The target is a DUF3990 domain-containing protein from Streptococcus, and the binder is a 68-residue minibinder.

Target sequence: MIKYQCYHGTGESNSKQIQSSKEFKFTYRSNHWLGQGVYFFINDYDKAEWWAKHNRPNKATSPVVLKCEVELKNSELLDLNTERDLIKLDDFAIDFFESLKREKITIKFKDIHEKNCKVIDMFLKENKGYKAVHRTFNSTKTSLKENGAGFNLLSDQLCIIDQSVIPFEDIELIRLVHEGGKIC

Starting binder, the first template: LIAQIEKILSDPNLSPRVRRRLEVMLEEAKKIERDYLARRAGADVPDNPSPGADDDDGLPGMTITQEN

The two are predicted to dock like this:
Amino acid sequence: MIKYQCYHGTGESNSKQIQSSKEFKFTYRSNHWLGQGVYFFINDYDKAEWWAKHNRPNKATSPVVLKCEVELKNSELLDLNTERDLIKLDDFAIDFFESLKREKITIKFKDIHEKNCKVIDMFLKENKGYKAVHRTFNSTKTSLKENGAGFNLLSDQLCIIDQSVIPFEDIELIRLVHEGGKIC
Amino acid sequence: LIAQIEKILSDPNLSPRVRRRLEVMLEEAKKIERDYLARRAGADVPDNPSPGADDDDGLPGMTITQEN
Repeated sequence: MIKYQCYHGTGESNSKQIQSSKEFKFTYRSNHWLGQGVYFFINDYDKAEWWAKHNRPNKATSPVVLKCEVELKNSELLDLNTERDLIKLDDFAIDFFESLKREKITIKFKDIHEKNCKVIDMFLKENKGYKAVHRTFNSTKTSLKENGAGFNLLSDQLCIIDQSVIPFEDIELIRLVHEGGKIC
Repeated sequence: LIAQIEKILSDPNLSPRVRRRLEVMLEEAKKIERDYLARRAGADVPDNPSPGADDDDGLPGMTITQEN
């Protein structure tokens, strides 16, 4: 069993809808590199808070962070931080693109993000046992300050494909008092 | 991408395995386009986008999937 402390930045109105419906609604996007699903930050409250304050598509309500512990069997997790699971995905991609070559088919993608998104979506459709996908990304948006410690910021992300693993009854809503958000 | 896949799928000689995979790709591409057009039209669509995505317009996010 694998346990992740997960943080999701959103708005207060959306958080109420999530709790009442017991579903995180999402839209399909071409830049969902870990698959089409619900994205969480692992162990990184500050990143989820930043998302809730600055990068949410709908800012009509106050920012909140949803915290929960997601528990997964080893067989339910595609962990792209491991060489084993990365090779599985890579082998799938190679097989697919070689089969296109054999048929003399060429497909042009808009960019690498669209290509990677389509590959993982197909992989997950053929490998239906996975309920979540994990990868740690290097963030190019971090500003390393002059004379800083020299480490790049990481973004450790979990995409939940099957929401049955989300403990909706145990989701903690974090707002003003606990997160150091200013009470103005 | 949709038009490309639809043209390829019109070939009756396409191997069944490649056909099935391209049908999955097409279905997902159509859902992405549907949701993109809805957002562009200002529809009130529930949205919990990837934290690594900066913008629906394909601008780079705070994440890079190329060699780390």

The structures described here are computer models, and each stated effect on binding is likewise a computed estimate, not an experimental result.

### Mutant 1: Leu59 to tyrosine

The edit is tyrosine in place of Leu59, in the loop that leads to the binder's C-terminal strand. Leu59 has no lasting contact with the target. Against the target, this mutant is predicted to perform on par with the template, which stays unchanged. Tyr59 finds no lasting partner either, and the binder's Ser50 loses its contact with the target's His32. A side chain that meets nothing before or after probably has little to change.

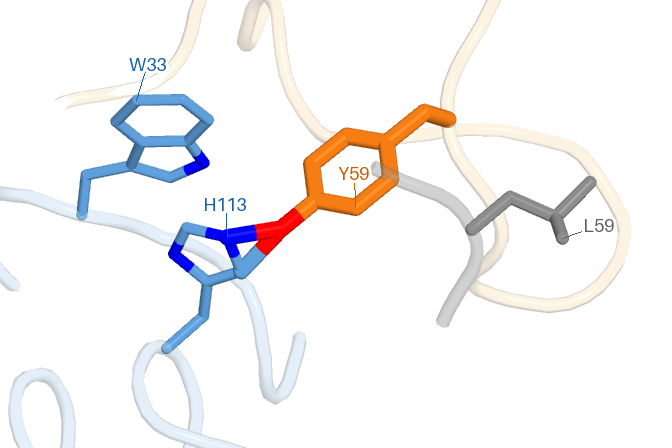
Close-up of tyrosine in place of Leu59, with the target's Trp33 and His113 drawn; the old side chain is gray, the new one orange and the target's residues blue. Dashes in these pictures mark polar contacts in a single prediction; only those that persist from model to model count as bonds in the text.

### Mutant 2: Arg21 to tyrosine, Thr63 to glutamate

The edits are tyrosine in place of Arg21, in helix 2, and glutamate in place of Thr63, in the C-terminal strand. Arg21 lies against the target's Phe92, Phe96 and Glu126 and forms salt bridges with Asp95 and Glu126. Thr63 only grazes Trp33. Binding to the target is predicted to show a large gain over the template, and this mutant becomes the new template.

Tyr21 now rests on Phe96, Met122 and Glu126, with a hydrogen bond to Glu126, while Glu63 pairs with Lys108, backbone to backbone. The binder also settles differently: Glu28 gains a salt bridge with Lys118, while Leu1 and Gln4 lose contacts around Phe109 and Lys108. An aromatic ring plausibly suits Phe96 and Met122, but the two edits' shares cannot be separated.

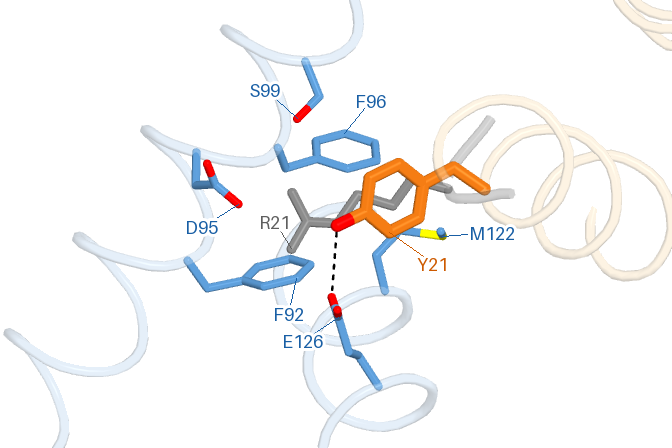
Close-up of tyrosine in place of Arg21, with the target's Phe92, Asp95, Phe96, Ser99, Met122 and Glu126 drawn.

### Mutant 3: Ile64 to lysine

The edit is lysine in place of Ile64, in the C-terminal strand, where the isoleucine sits against the target's Ile105 and Ile107. If lysine is placed here, binding is predicted to go down sharply, so the template stands. Lys64 has only a slight brush with Ser139 and Thr140. The binder moves, Gly61 loses its backbone hydrogen bond to Glu114, and Met62 loses Ile107. Leu1 and Gln4 regain contacts with Phe109 and Lys108. The likely reason is that a charged side chain is a poor match for two isoleucines.

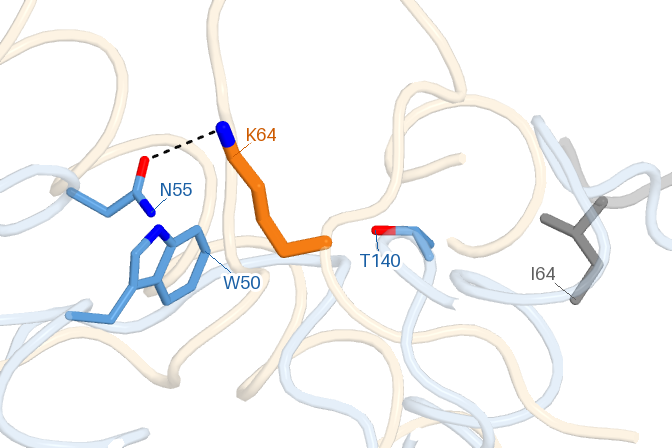
Close-up of lysine in place of Ile64, the old binder laid onto the new pose, with the target's Trp50, Asn55 and Thr140 drawn.

### Mutant 4: Val45 to threonine, Asp47 to tryptophan

The edits are threonine in place of Val45 and tryptophan in place of Asp47, both in the long loop after helix 2. Val45 touches the target's Thr27. Asp47 hydrogen-bonds to Thr10 and to the backbone of Asn58, and lies against Arg56 and Pro57. The pair likely leaves complex formation unaffected, according to the prediction, and the template is kept.

Thr45 still touches Thr27. Trp47 turns to Phe24, Lys25, Phe26 and Tyr39, and its side chain hydrogen-bonds to the backbone of Lys25. The new aromatic contacts may make up for the polar ones given up.

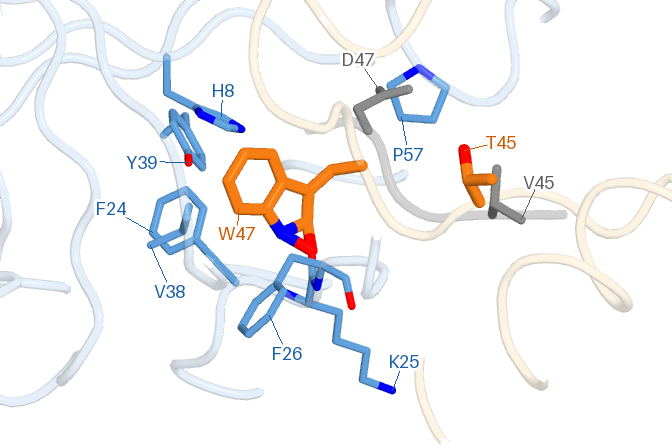
Close-up of threonine in place of Val45 and tryptophan in place of Asp47, with the target's His8, Phe24, Lys25, Phe26, Val38, Tyr39 and Pro57 drawn.

### Mutant 5: Ser50 to aspartate

The edit is aspartate in place of Ser50, in the loop just before helix 3. Ser50 has only slight contact with the target's His32, Trp33 and Trp51. Computed for this edit: tighter binding to the target, by a plain margin. The mutant becomes the new template.

Asp50 hydrogen-bonds to His32 and to the backbone of Trp33, and lies against His32 and Tyr39. Nearby, Asp47 gains contact with Trp51, and Pro49 gains a backbone hydrogen bond to Gln157. The larger, charged side chain probably serves this polar spot better than serine's short one.

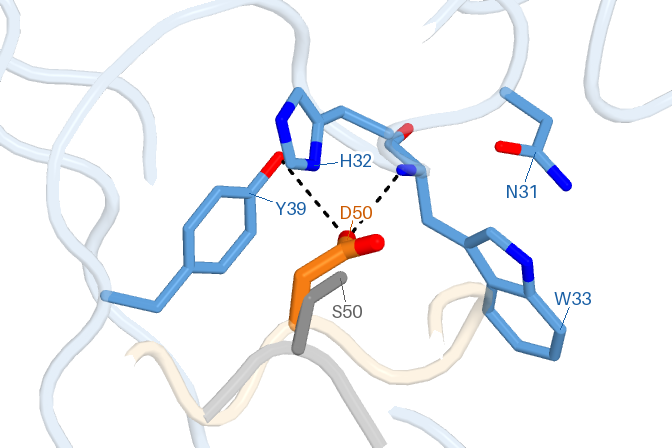
Close-up of aspartate in place of Ser50, with the target's Asn31, His32, Trp33 and Tyr39 drawn.

### Mutant 6: Ile8 to serine, Asp35 to glutamate

The edits are serine in place of Ile8, in helix 1, and glutamate in place of Asp35, in helix 2. Ile8 sits against the target's Ile105. Asp35 touches Thr27, and its side chain hydrogen-bonds to the backbone of Tyr28. Against the target, this mutant is predicted to perform worse than the template, which is retained.

Ser8 now has little contact with Ile105. Glu35 keeps the bond to the backbone of Tyr28 but leans on Tyr28 instead of Thr27. Elsewhere, Met25 loses Phe96 and Asp47 loses its bond to Asn14. Serine is small and polar beside an isoleucine, which may contribute, though the edits are not tested apart.

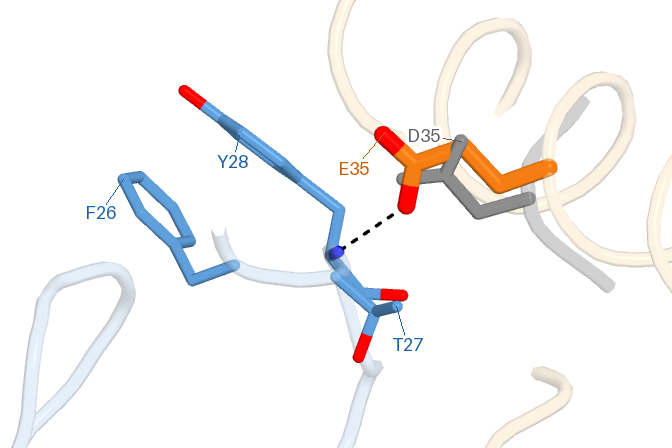
Close-up of glutamate in place of Asp35, with the target's Phe26, Thr27 and Tyr28 drawn.

### Mutant 7: Met25 to isoleucine, Asp56 to asparagine

The edits are isoleucine in place of Met25, in helix 2, and asparagine in place of Asp56, in the loop after helix 3. Met25 covers the target's Phe96, Ile107, Lys118 and Met122. Asp56 forms a salt bridge with Arg29 and a hydrogen bond with Asn31. Binding to the target is predicted to be at parity with the template, which carries on.

Ile25 keeps Phe96 and Met122, and Asn56 keeps only a backbone hydrogen bond to Arg29. Isoleucine is still hydrophobic, which may explain why it is tolerated. The contacts do not show why losing the salt bridge costs so little.

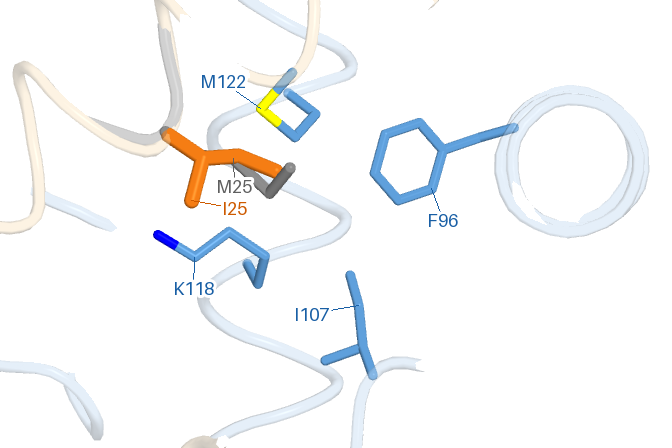
Close-up of isoleucine in place of Met25, with the target's Phe96, Ile107, Lys118 and Met122 drawn.

### Mutant 8: Glu63 to histidine, Ile64 to leucine

The edits are histidine in place of Glu63 and leucine in place of Ile64, neighbors in the C-terminal strand. Glu63 pairs with the target's Lys108 through the backbone, and Ile64 sits against Ile105 and Ile107. If both edits are made, binding is predicted to go down by a large amount, and the template stands.

Neither new residue holds a lasting contact. The binder shifts, Tyr21 loses Met122 and its bond to Glu126, and Glu28 loses its salt bridge with Lys118. Losing the strand's contacts fits the drop, but the contacts do not show which edit causes it.

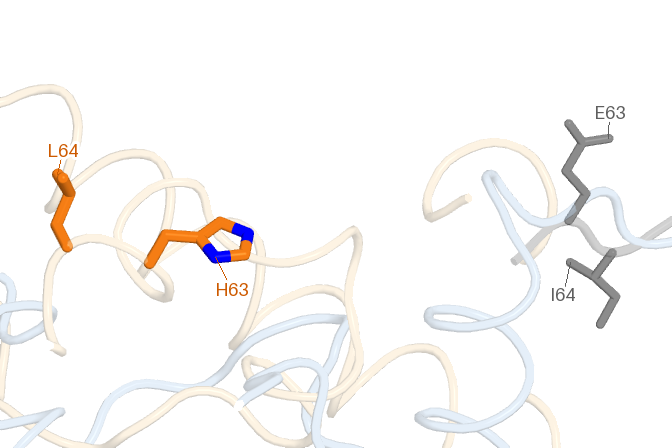
Close-up of histidine in place of Glu63 and leucine in place of Ile64, the old binder laid onto the new pose, with no target residue close enough to be drawn.

### Mutant 9: Asp50 to tyrosine, Asp57 to glutamine

The edits are tyrosine in place of Asp50 and glutamine in place of Asp57, in the loops on either side of helix 3. Asp50 hydrogen-bonds to the target's His32 and to the backbone of Trp33, and touches Tyr39. Asp57 only skims Lys110. The pair likely disfavors complex formation, by a plain margin in the prediction, and the template is unchanged.

Tyr50 is left with slight contact to Asn31 and Trp51, and Gln57 meets nothing lasting. Pro49 also loses its backbone bond to Gln157. Loss of the acid's polar contacts at position 50 is a plausible cause, though Gln57 may share in it.

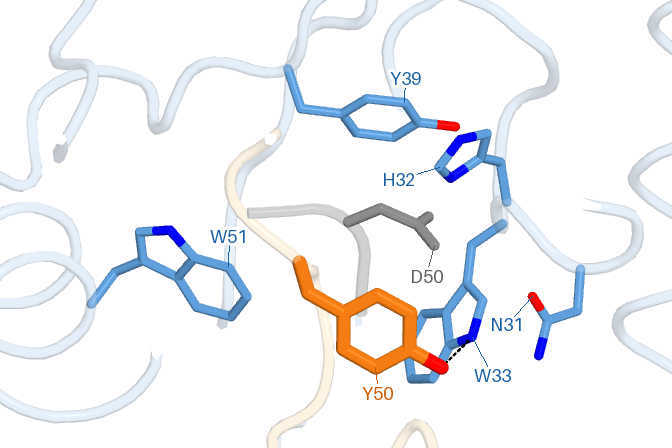
Close-up of tyrosine in place of Asp50, with the target's Asn31, His32, Trp33, Tyr39 and Trp51 drawn.

### Mutant 10: Val18 to asparagine, Asn48 to leucine, Gly52 to glutamine

The edits are asparagine in place of Val18 (helix 2), leucine in place of Asn48 (the long loop) and glutamine in place of Gly52 (helix 3). Val18 touches the target's Ser99 and Glu103. Asn48 lies on Phe26 and Tyr39, and its side chain hydrogen-bonds to the backbones of Gly37 and Tyr39. Gly52 is only lightly in touch with Arg29, Asn31 and Trp33. Computed for the three edits: much weaker binding to the target. The template is kept.

The binder adopts a different pose. Asn18 hydrogen-bonds to Ser99 and Glu103, Gln52 reaches Tyr39, Phe40 and Phe41, but Leu48 touches only Lys25. Leucine cannot replace asparagine's side-chain hydrogen bonds, which may matter here; the three shares remain unknown.

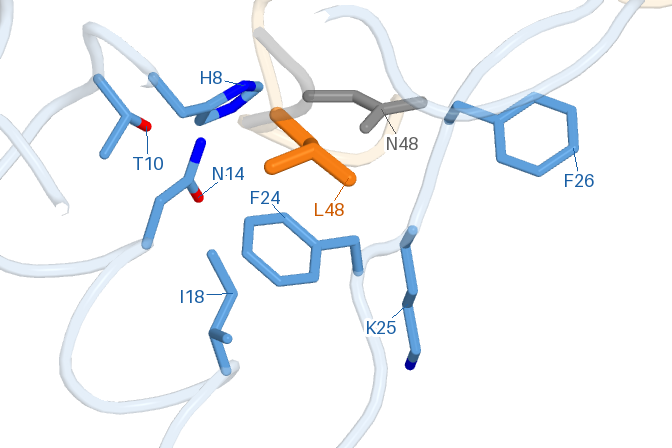
Close-up of leucine in place of Asn48, the old binder laid onto the new pose, with the target's His8, Thr10, Asn14, Ile18, Phe24, Lys25 and Phe26 drawn.

### Mutant 11: Met62 to lysine

The edit is lysine in place of Met62, in the loop entering the C-terminal strand. Met62 covers the target's Ile107, Phe109 and Lys118, and its backbone hydrogen-bonds to Glu114. Against the target, this mutant is predicted to perform far worse than the template, which stands.

Lys62 keeps no lasting contact, and the binder shifts. Glu28 loses its salt bridge with Lys118, while Leu1 and Gln4 regain Phe109, Lys118 and the backbone of Lys108. A positive charge is probably unwelcome in a hydrophobic spot that also borders a lysine.

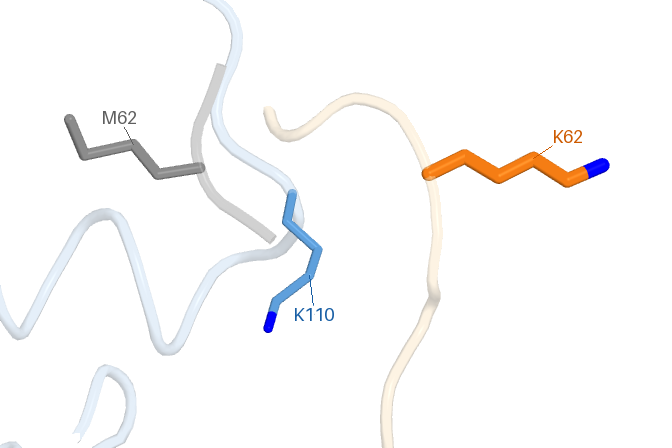
Close-up of lysine in place of Met62, the old binder laid onto the new pose, with the target's Lys110 drawn.

### Mutant 12: Leu59 to tyrosine, Gly61 to lysine, Glu63 to threonine

The edits are tyrosine in place of Leu59, lysine in place of Gly61 and threonine in place of Glu63, all around the start of the C-terminal strand. Leu59 merely grazes the target's Lys110, Gly61 has a backbone hydrogen bond to Glu114, and Glu63 pairs with Lys108 through the backbone. Binding to the target is predicted to show a plain gain over the template, and this mutant becomes the new template.

Tyr59 gains a backbone hydrogen bond to Ser30. Lys61 keeps the bond to Glu114 and adds contact with Lys110, and Thr63 keeps the pairing with Lys108. Gly58 and Asp56 gain backbone bonds to Ser30 and Arg29, while Tyr21 loses Glu126. The added loop contacts may help, but no single edit can be credited.

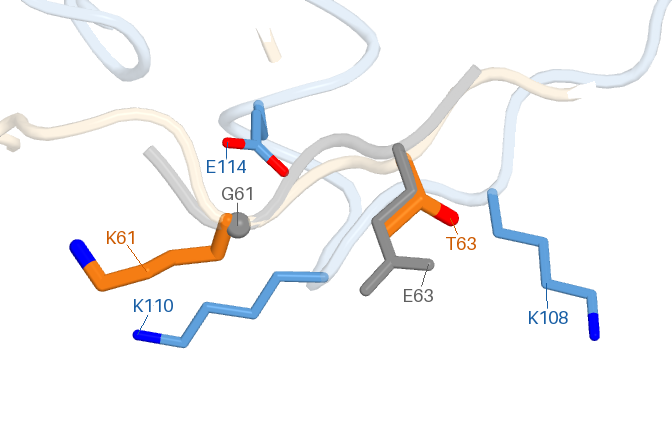
Close-up of lysine in place of Gly61 and threonine in place of Glu63, with the target's Lys108, Lys110 and Glu114 drawn.

### Mutant 13: Ile64 to leucine

The edit is leucine in place of Ile64, which sits against the target's Ile105 and Ile107. If this edit is made alone, binding is predicted to stay flat, and the template is unchanged. Leu64 keeps both isoleucines. Tyr21 regains Glu126, and Met25 loses Ile107. The two side chains are similar in size and equally hydrophobic, which likely explains the parity.

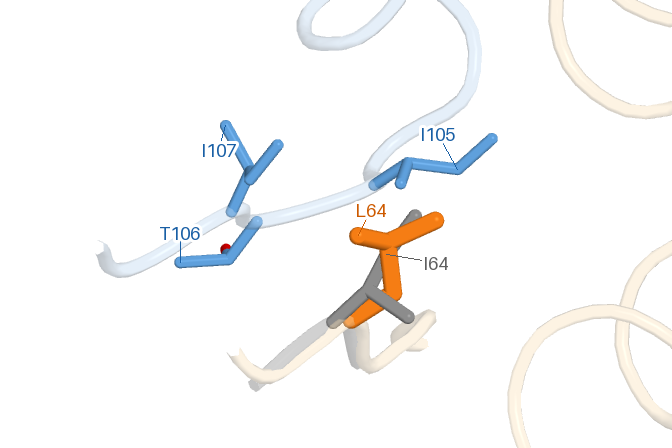
Close-up of leucine in place of Ile64, with the target's Ile105, Thr106 and Ile107 drawn.

### Mutant 14: Asp35 to glycine, Pro49 to valine

The edits are glycine in place of Asp35, in helix 2, and valine in place of Pro49, in the long loop. Asp35 touches the target's Thr27 and hydrogen-bonds to the backbone of Tyr28. Pro49 lies against Tyr39, Phe41 and Trp51. The pair likely disfavors complex formation, the prediction being plainly worse, and the template stays.

Gly35 has only faint contact with Thr27 and Tyr28, and Val49 keeps Phe41 and Trp51 but not Tyr39. Pro46 also loses Phe26 and Thr27. Glycine has no side chain to replace the aspartate's bond, a likely but unisolated part of the loss.

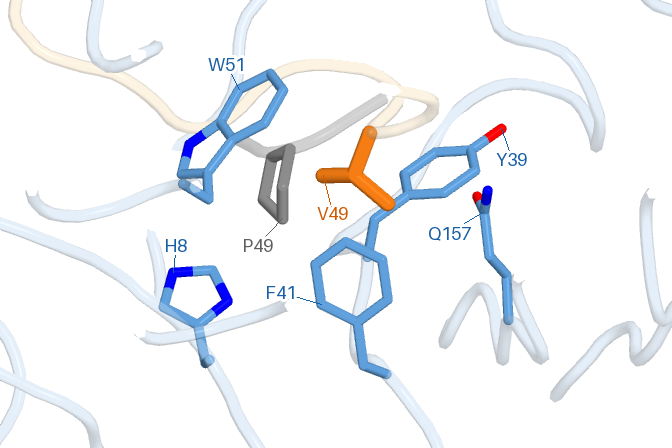
Close-up of valine in place of Pro49, with the target's His8, Tyr39, Phe41, Trp51 and Gln157 drawn.

### Mutant 15: Asp54 to tyrosine, Met62 to arginine, Gln66 to tyrosine

The edits are tyrosine in place of Asp54 (helix 3), arginine in place of Met62 and tyrosine in place of Gln66 (the C-terminal strand). Asp54 hydrogen-bonds to the target's Asn55. Met62 covers Ile107, Phe109, Glu114 and Lys118. Gln66 touches Ile105, and its side chain bonds to the backbone of Glu103. Computed for the three edits: far weaker binding to the target. The template is retained.

Tyr54 gains Trp51, but Arg62 hardly meets His113 and Tyr66 meets nothing lasting. The binder shifts, and Tyr21 and Met25 lose Met122 and Ile107. Arginine's charge probably suits Met62's hydrophobic spot badly, though the other edits may add to the loss.

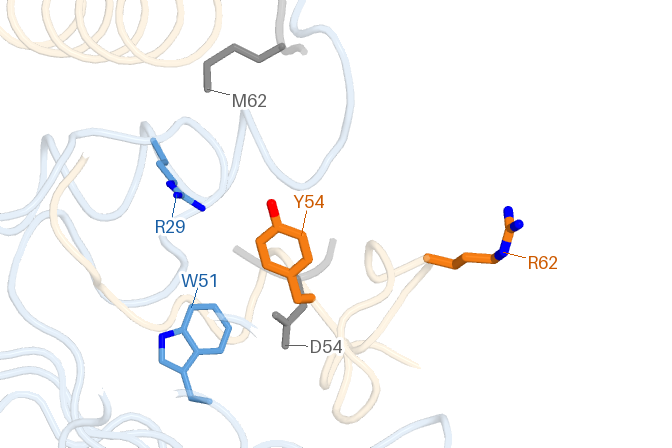
Close-up of tyrosine in place of Asp54 and arginine in place of Met62, the old binder laid onto the new pose, with the target's Arg29 and Trp51 drawn.

### Mutant 16: Ile64 to glutamine

The edit is glutamine in place of Ile64, again at the contact with the target's Ile105 and Ile107. Against the target, this mutant is predicted to perform far worse than the template, which is kept. Gln64 loses both isoleucines and only skims Thr140. The binder shifts, with Tyr21 losing Met122 and Met25 losing Ile107. Glutamine is uncharged, so polarity alone may be enough to spoil this hydrophobic contact.

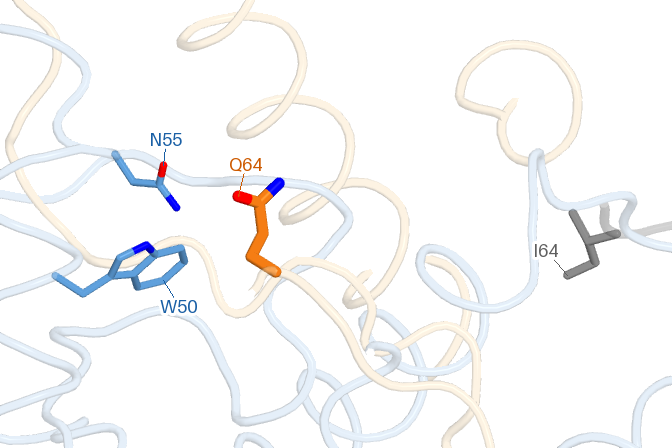
Close-up of glutamine in place of Ile64, the old binder laid onto the new pose, with the target's Trp50 and Asn55 drawn.

### Mutant 17: Glu28 to aspartate

The edit is aspartate in place of Glu28, in helix 2. Glu28 forms a salt bridge with the target's Lys118 and lies against Asp121, a like charge. Binding to the target is predicted to be at parity with the template, which is unchanged. Asp28 forms its salt bridge with Lys125 instead and stays close to Asp121. Both side chains are acidic, so one lysine partner probably stands in for the other.

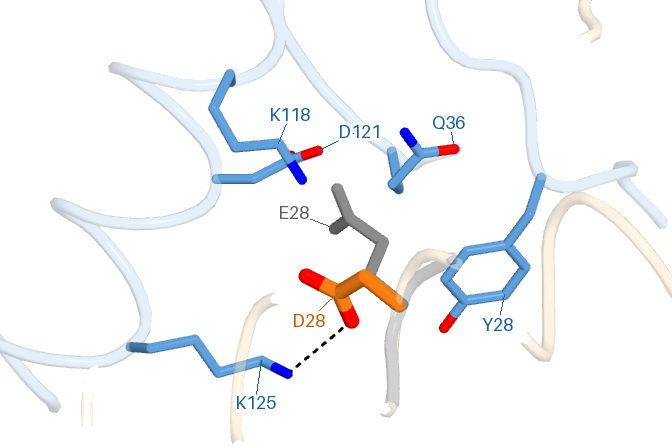
Close-up of aspartate in place of Glu28, with the target's Tyr28, Gln36, Lys118, Asp121 and Lys125 drawn.

### The overall best design

The best design is mutant 12, predicted to bind far better than the starting binder. It differs from the start by Tyr21, Asp50, Tyr59 and Lys61; position 63 is threonine again.

Final binder: LIAQIEKILSDPNLSPRVRRYLEVMLEEAKKIERDYLARRAGADVPDNPDPGADDDDGYPKMTITQEN

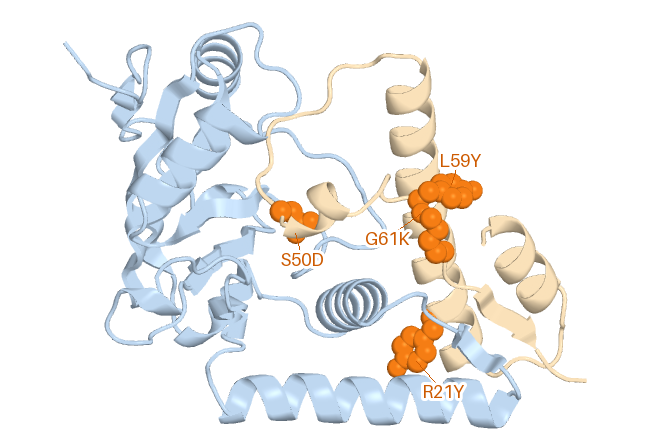
The whole final complex, with the target pale blue, the binder pale orange and the side chains that differ from the start shown as orange spheres.

### What this target wants from a binder

The predictions favor a hydrophobic C-terminal strand. Position 64 needs isoleucine or leucine against the target's Ile105 and Ile107; lysine and glutamine there each bring a large predicted loss on their own. Position 62 favors methionine over Ile107 and Phe109. Lysine alone is strongly disfavored, and arginine fares as badly in company with other edits. At position 63, threonine and glutamate both keep the backbone pairing with Lys108.

In helix 2, tyrosine at position 21 is favored beside Phe96 and Met122, although it arrives together with another edit. Position 25 appears to accept methionine or isoleucine, and position 28 takes either acid near Lys118 and Lys125. Aspartate at 35 looks worth keeping for its bond to the backbone of Tyr28, but its replacements are tested only in pairs.

In the loops, position 50 favors aspartate, which reaches His32 and the backbone of Trp33; serine is weaker, and tyrosine fares worse in a pair. Position 47 seems to tolerate aspartate or tryptophan. Tyrosine at 59 and lysine at 61 are favored as part of a group.

What to avoid, above all, is charge or polarity facing the two isoleucines. Keeping Ile8, Asn48 and Pro49 is the cautious choice, since their replacements appear only in losing combinations.